Interviewer: The target is a glyoxalase/fosfomycin resistance/dioxygenase domain-containing protein from Pedobacter.

Target sequence: MSNVIRYASVYIQNETESISFYTQYLKFTFCENVKLGVDEEWWILRKDERAETGIILIKLSTKALSKSTLILHTHDCILAYCRLREAGATELSTPLYSSLGLSFSFYDPNGNKIMLLEERKYNDLEI

Starting minibinder: GPEEVRVLIKQLKEKLEEYKKNPSPEGERLMVLVYESGREKIKELLRKTKSPEIKKELIELREELRDVMREVVEVIVELQ

A model of the two together, with the target as the first chain:
């Protein structure tokens, strides 16, 4: 038995605004809306129908106060930064190196932090 | 070959100097297009070449292009 990450989740307050953010800026596809009892509703987003991972936007009947950080992979952090600027995204941090690689962050409409990370590409055998 | 990439890097540097003198959203967009073209050209050339010497040169040019574009982003942020 092996467990894998299937979905990351974030809390949202407005589904229309949040779906628009994740589809417009991060190029996710809306896949499914699921109601979990009276107090919780999910919107499932994936990159495409074949993707094995994705994001679930969770709306609770009460106001959610917790904020999450999502760390997403990008093949070219600099290009992603420039394309988001061109698309009108605001509050982008400057791309900076860390031990993990090159990354920058911005925020969704609910205050969740989105980090786009380009990991260092090394030959695994050399490390 | 690699000369095509050098031309794109030179164009990017020239666009950066123009942008410094007259910052504009159009200037930013043009620099992104040149950078993207350079990335795509390098990808194409790496796929086609069998010469280890040309591959090494292309990898070095890829890093140069990336370094120039990092400077571009720094300038854009500074001048906005």
């Amino acid at each position: 038995m092996s467990n894998v990450i299937r979905y990351a989740s974030v809390y949202i307050q407005n589904e229309t605004e949040s779906i628009s953010f994740y589809t417009q800026y991060l190029k996710f596809t809306f896949c499914e809306n699921v109601k979990l009892g009276v107090d919780e509703e999910w919107w499932i987003l994936r990159k495409d129908e074949r993707a094995e991972t994705g994001i679930i936007l969770i709306k609770l009947s009460t106001k959610a106060l917790s904020k999450s950080t999502l760390i997403l992979h990008t093949h070219d952090c600099i290009l992603a930064y420039c394309r988001l600027r061109e698309a009108g995204a605001t509050e982008l941090s400057t791309p900076l190196y860390s031990s993990l690689g090159l990354s920058f962050s911005f925020y969704d409409p609910n205050g969740n932090k989105i980090m786009l990370l380009e990991e260092r590409k090394y030959n695994d055998l050399e490390i | 070959g690699p000369e095509e990439v050098r031309v794109l890097i030179k164009q990017l540097k020239e666009k950066l100097e123009e942008y410094k003198k007259n910052p504009s959203p159009e200037g930013e967009r043009l620099m992104v297009l040149v950078y993207e073209s350079g990335r795509e050209k390098i990808k194409e050339l790496l796929r086609k070449t069998k010469s280890p010497e040309i591959k090494k040169e292309l990898i070095e040019l890829r890093e140069e292009l990336r370094d120039v574009m990092r400077e571009v982003v720094e300038v854009i942020v500074e001048l906005q």

Designer: All structures and binding outcomes here are computed, with no measurements behind them.

Interviewer: On binder helix 2, Glu28 and Glu36 form salt bridges with target Arg85 and Arg83. Would binding be better or worse after changing glutamate 28 to glutamine and glutamate 36 to tyrosine?

Designer: Far worse, the prediction says, with no reliable bound arrangement. Removing both negative charges probably leaves those arginines without partners.

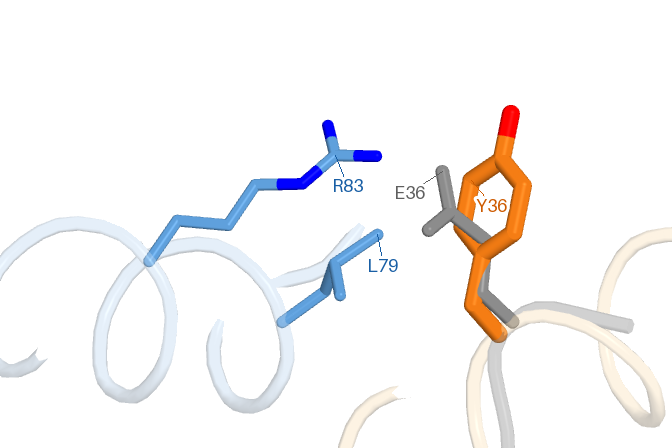
Glutamate 36 to tyrosine, old side chain gray and new orange, with target Leu79 and Arg83 in blue. Each close-up shows one of several predicted models, with close polar atoms joined by dashes; the text follows the consensus of the predictions, so the two can differ.

Interviewer: Binder Arg29 grazes target Glu86, and terminal Gln80 hydrogen-bonds to target Arg85. Does changing arginine 29 to lysine and glutamine 80 to tryptophan leave binding unchanged?

Designer: No, predicted binding goes down. Both new residues rest against the same partners, but that packing may not repay the lost hydrogen bond.

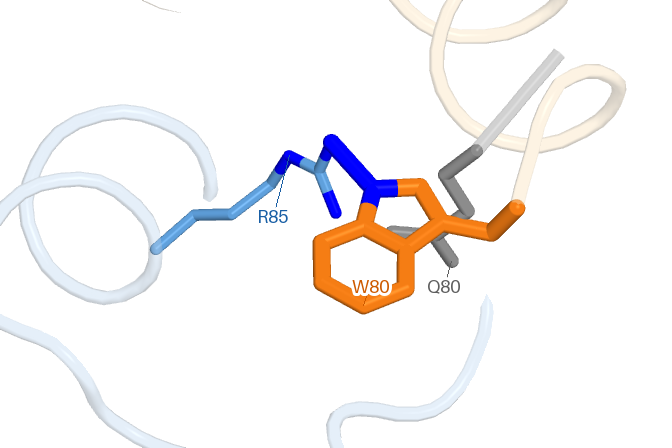
Glutamine 80 to tryptophan, with target Arg85.

Interviewer: Binder Val32 touches target Cys82, and Val77, on helix 3, touches target Tyr81. Does changing valine 32 to tryptophan and valine 77 to histidine improve or worsen binding?

Designer: It worsens predicted binding greatly, and no convincing complex emerges. The rings may be too large for these sites.

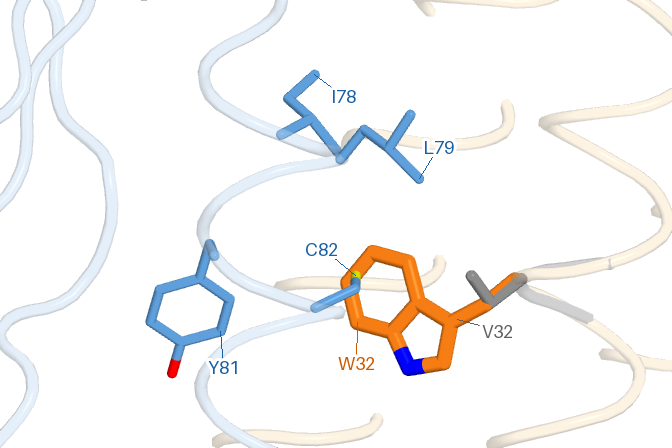
Valine 32 to tryptophan, overlaid on the earlier design's pose, with target Tyr81 and Cys82.

Interviewer: Suppose we change glutamate 36 to asparagine and, on helix 3, arginine 66 to glutamine. They currently pair with target Arg83 and Glu118. What happens?

Designer: Predicted binding decreases sharply, and the binder's placement becomes uncertain. Neutral amides cannot form either salt bridge, which is the likely cost.

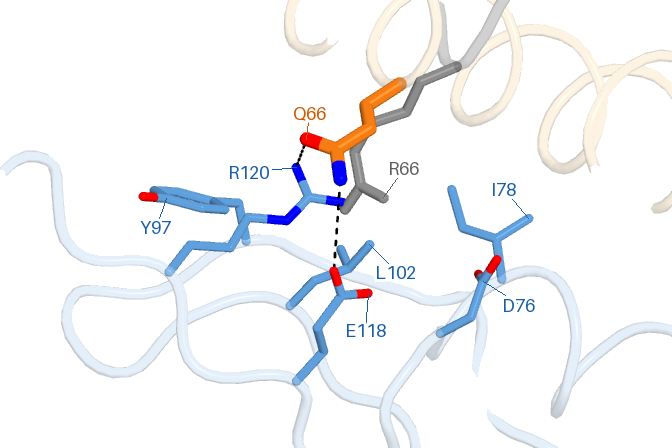
Arginine 66 to glutamine, with target Asp76, Tyr97 and Glu118.

Interviewer: Binder Arg39 pairs with target Asp76, while Arg70 lies against target Ile78 and Tyr97. Does changing arginine 39 to lysine and arginine 70 to leucine improve complementarity?

Designer: Yes, modelled binding improves, and this mutant replaces the start as our reference for comparison. Lys39 keeps the salt bridge, while Leu70 keeps both contacts and adds target Leu102. A nonpolar side chain plausibly suits that greasy patch, though either replacement could contribute.

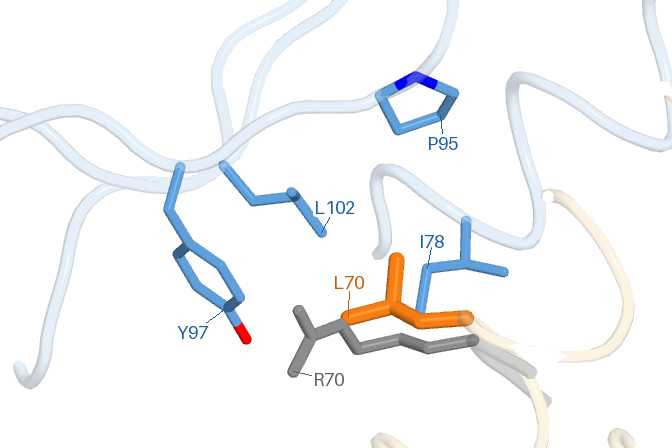
Arginine 70 to leucine, with target Ile78, Tyr97 and Leu102.

Interviewer: Binder Leu70 now occupies that patch, and Glu28 still pairs with target Arg85. Better or worse after glutamate 28 to glutamine and leucine 70 to tryptophan?

Designer: Much worse, as computed. Gln28 only brushes the target, and Trp70 trades target Tyr97 for Pro95. The lost salt bridge and an awkwardly large ring may both matter.

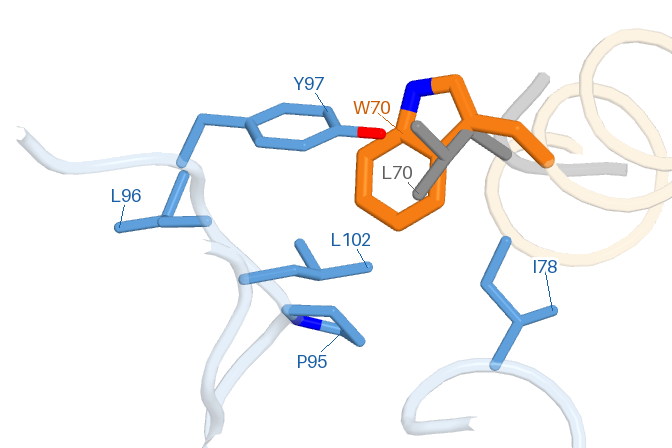
Leucine 70 to tryptophan, with target Ile78, Pro95 and Tyr97.

Interviewer: Target Arg85 pairs with binder Glu28 but now hardly meets Gln80. Does changing glutamate 28 to arginine and glutamine 80 to histidine leave binding unchanged?

Designer: Yes, it is predicted to be similar, so the reference stays. His80 remains marginal. Arg28 finds a new salt bridge with target Glu86, perhaps offsetting the one it loses.

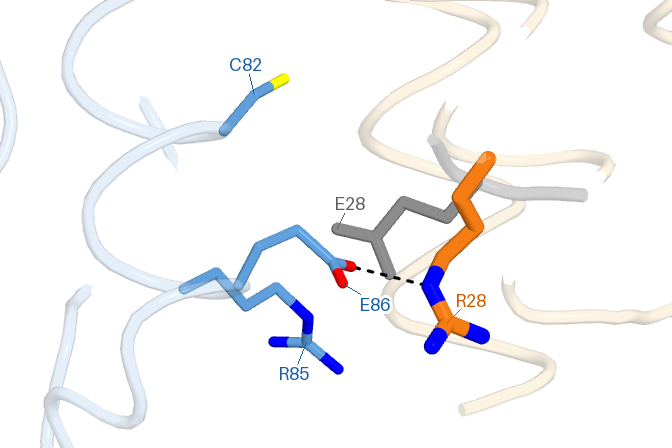
Glutamate 28 to arginine, with target Arg85 and Glu86.

Interviewer: On helix 3, binder Arg62 pairs with target Asp124, and Arg66 bonds to target Glu118 and Tyr97. Does changing arginine 62 to leucine and arginine 66 to histidine help or hurt?

Designer: Neither; the prediction looks neutral, and we keep neither. Leu62 meets target Tyr122, while His66 retains the hydrogen bond to Tyr97 and touches target Ile78 and Leu102. Binder Lys39 picks up Glu118. These gains may balance the two lost salt bridges.

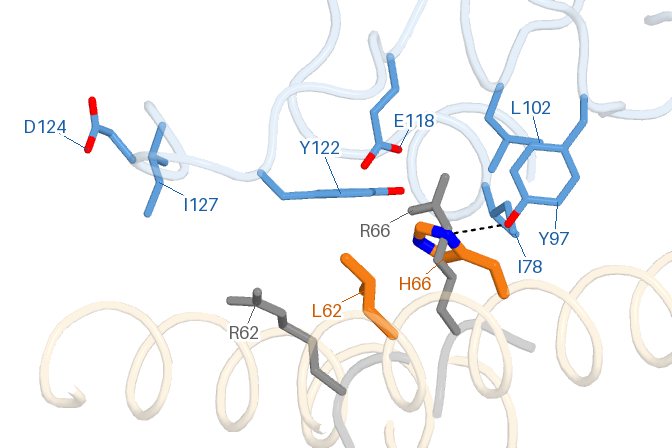
Arginine 66 to histidine and arginine 62 to leucine, with target Tyr97, Glu118, Tyr122 and Asp124.

Interviewer: Also on helix 3, Lys55 touches target Ile127, and Val73 touches target Tyr81 and Pro95. What happens with lysine 55 to isoleucine and valine 73 to leucine?

Designer: Expected binding stays put, as does the reference. Ile55 makes no lasting contact, and Leu73 keeps valine's partners without adding any, so its extra size seems to offer little.

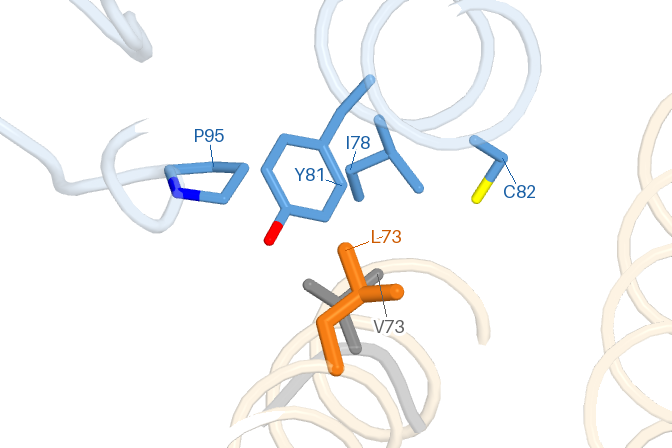
Valine 73 to leucine, with target Tyr81 and Pro95.

Interviewer: In this reference, binder Glu28 and Arg29 pair with target Arg85 and Glu86. Does changing glutamate 28 to lysine and arginine 29 to asparagine improve the match?

Designer: No, predicted binding worsens. Unlike arginine earlier, Lys28 finds no stable partner, and Asn29 scarcely reaches Glu86. Losing both neighboring salt bridges probably explains it.

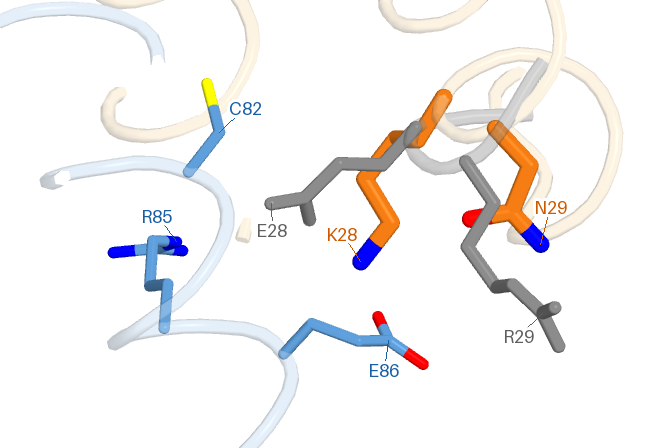
Arginine 29 to asparagine and glutamate 28 to lysine, with target Arg85 and Glu86.

Interviewer: Binder Arg66 holds target Tyr97 and Glu118, while Gln80 skims target Arg85. Would arginine 66 to alanine with glutamine 80 to arginine bind better or worse?

Designer: Worse, according to the prediction. Ala66 is too short to keep either bond, and Arg80 brings positive charge beside Arg85, probably adding repulsion.

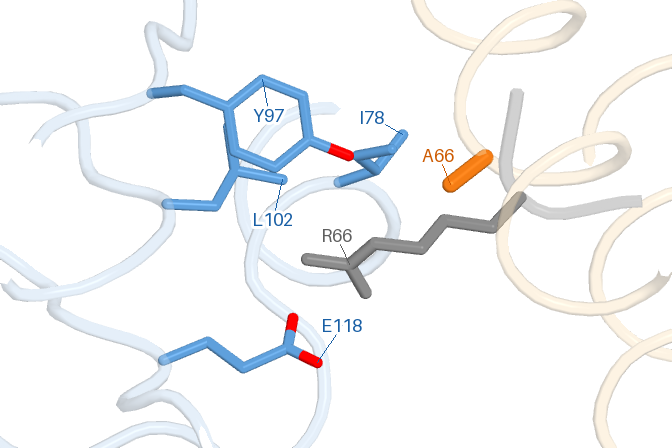
Arginine 66 to alanine, with target Tyr97 and Glu118.

Interviewer: Binder Val32 sits against target Cys82, and Leu70 against target Ile78, Tyr97 and Leu102. Is binding unchanged by valine 32 to tyrosine and leucine 70 to arginine?

Designer: No, computed binding falls steeply, leaving no trustworthy placement. A ring at 32 may crowd the interface, while arginine returns charge to a nonpolar patch.

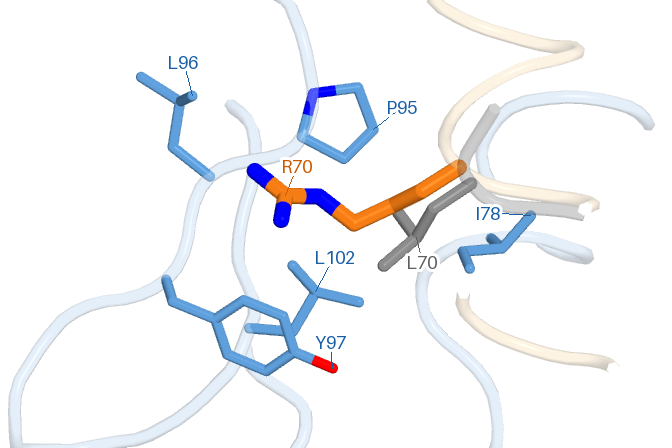
Leucine 70 to arginine, with target Ile78, Tyr97 and Leu102.

Interviewer: Binder Glu28 pairs with target Arg85, and Val77 leans on target Tyr81. Does changing glutamate 28 to lysine and valine 77 to lysine improve or worsen binding?

Designer: It worsens predicted binding. Lys28 again lacks a steady partner. Lys77 hydrogen-bonds to target Thr94, apparently too little to replace the salt bridge and nonpolar packing.

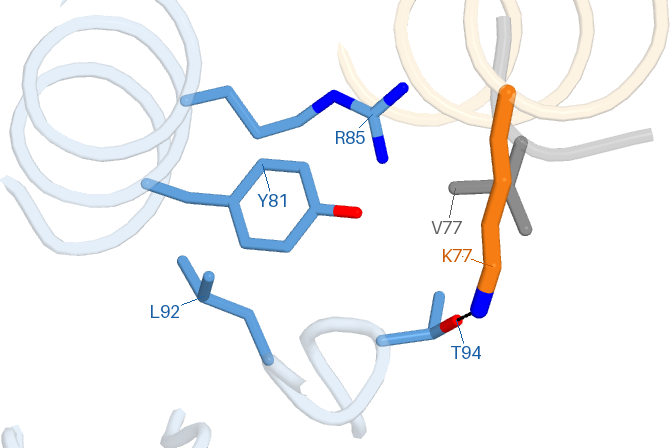
Valine 77 to lysine, with target Tyr81 and Thr94.

Interviewer: Binder Leu46, on helix 2, touches the target's terminal Ile127, and Leu70 covers the patch around target Ile78. What happens with leucine 46 to tryptophan and leucine 70 to methionine?

Designer: Predicted binding increases, making this mutant the reference. Trp46 lies against target Leu125 and hydrogen-bonds to its backbone, which leucine's side chain cannot do. Binder Ile42 and Arg62 also gather around Leu125. Flexible Met70 touches target Ile78, Pro95 and Leu102. A better grip on the target's tail may help, but the replacements aren't separated.

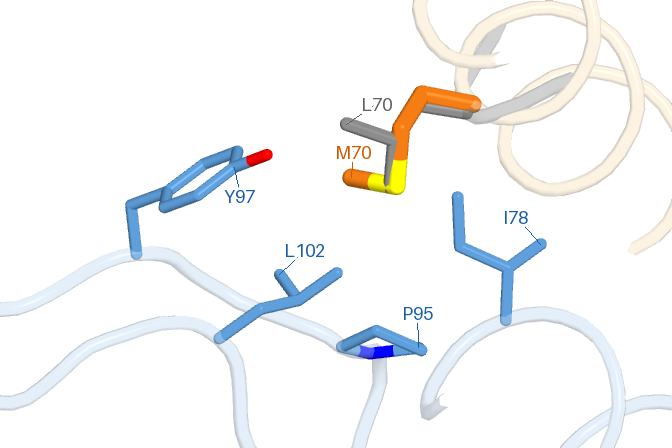
Leucine 70 to methionine, with target Ile78, Pro95 and Leu102.

Interviewer: Binder Glu36 contacts target Leu79 and Arg83, and Arg66 contacts target Ile78 and Glu118. Does changing glutamate 36 to lysine and arginine 66 to lysine improve complementarity?

Designer: No, modelled binding is about the same, and the reference stands. Lys66 keeps the salt bridge to Glu118, but Lys36 faces Arg83 with like charge. The contacts don't explain why that is tolerated.

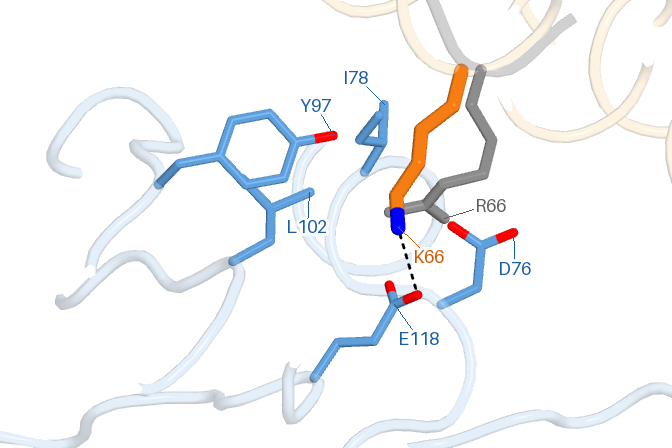
Arginine 66 to lysine, with target Ile78 and Glu118.

Interviewer: Binder Val32 meets target Cys82, and Val73 meets target Tyr81 and Pro95. Better or worse after valine 32 to threonine and valine 73 to isoleucine?

Designer: Better, by prediction, and both enter the reference. Thr32, about valine's size, keeps its contact. Ile73 keeps its partners and adds Cys82, while binder Tyr35 gains target Ile78. Together the replacements seem to fill space without crowding.

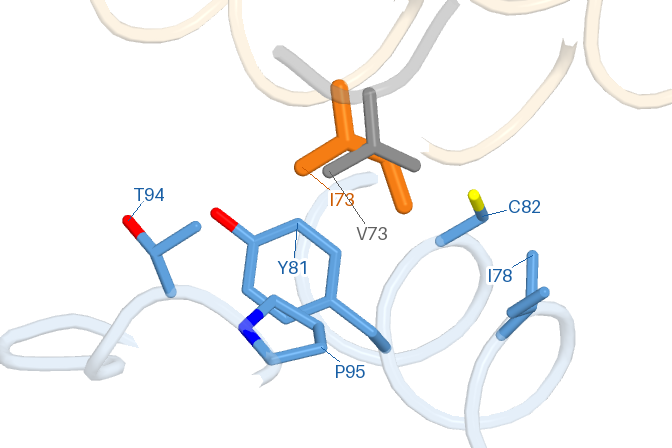
Valine 73 to isoleucine, with target Tyr81, Cys82 and Pro95.

Interviewer: Here binder Arg29 rests on target Glu86, and Gln80 hydrogen-bonds to target Arg85. Does changing arginine 29 to glutamate and glutamine 80 to phenylalanine leave binding unchanged?

Designer: No, predicted binding drops. Glu29 puts negative charge beside Glu86, and Phe80 loses the hydrogen bond. Both plausibly hurt.

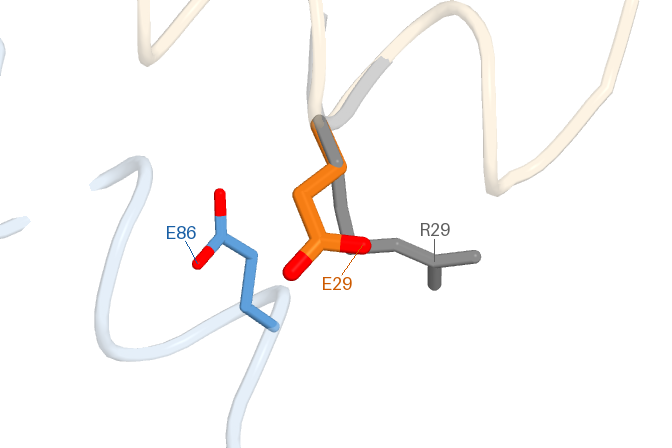
Arginine 29 to glutamate, with target Glu86.

Interviewer: Binder Glu36 engages target Leu79 and Arg83, and Lys39 pairs with target Asp76. Does changing glutamate 36 to methionine and lysine 39 to arginine help or hurt?

Designer: It hurts computed binding. Arg39 keeps its salt bridge, but Met36 hardly reaches either partner, and binder Trp46 loses its hydrogen bond. These losses probably add up.

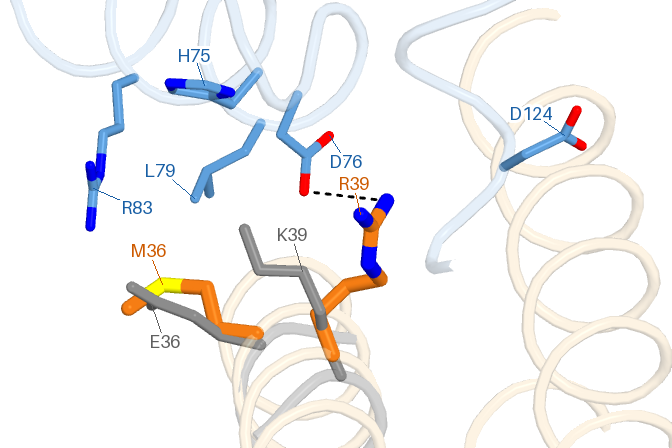
Lysine 39 to arginine and glutamate 36 to methionine, with target Asp76, Leu79 and Arg83.

Interviewer: Which design comes out best overall?

Designer: The reference carrying Thr32, Lys39, Trp46, Met70 and Ile73, which is predicted to bind far better than the start.

Its sequence: GPEEVRVLIKQLKEKLEEYKKNPSPEGERLMTLVYESGKEKIKELWRKTKSPEIKKELIELREELRDVMMEVIEVIVELQ

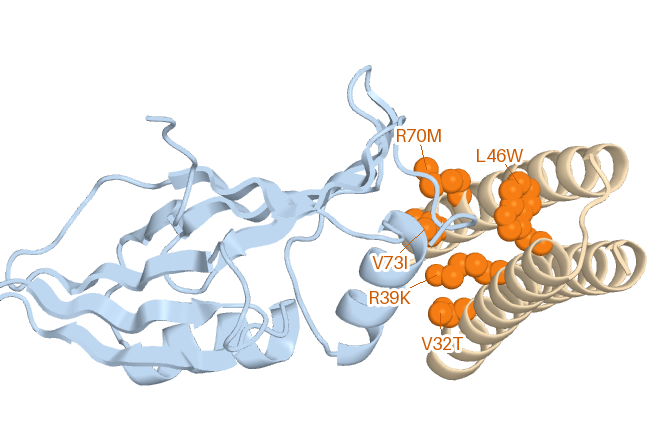
The final complex, target pale blue and binder pale orange, with side chains that differ from the start as orange spheres.

Interviewer: So what does this target want from a binder?

Designer: The predictions favor a snug, mostly nonpolar center. Binder Tyr35, Met69 and Met70 cover target Ile78, while Ile73 and a small residue at 32 meet target Cys82. Tryptophan at 46 suits the tail at target Leu125.

Around that center they favor matched polar partners: binder Glu28 and Gln80 for target Arg85, Glu36 for target Arg83, and positive side chains at 39, 62 and 66 for target Asp76, Glu118 and Asp124. Some salt bridges appear expendable, especially when new contacts replace them.

Because the replacements come in pairs, individual preferences remain inferences. Still, the predictions argue against large rings at 32, tryptophan or arginine at 70, and stripping away polar contacts with nothing in return.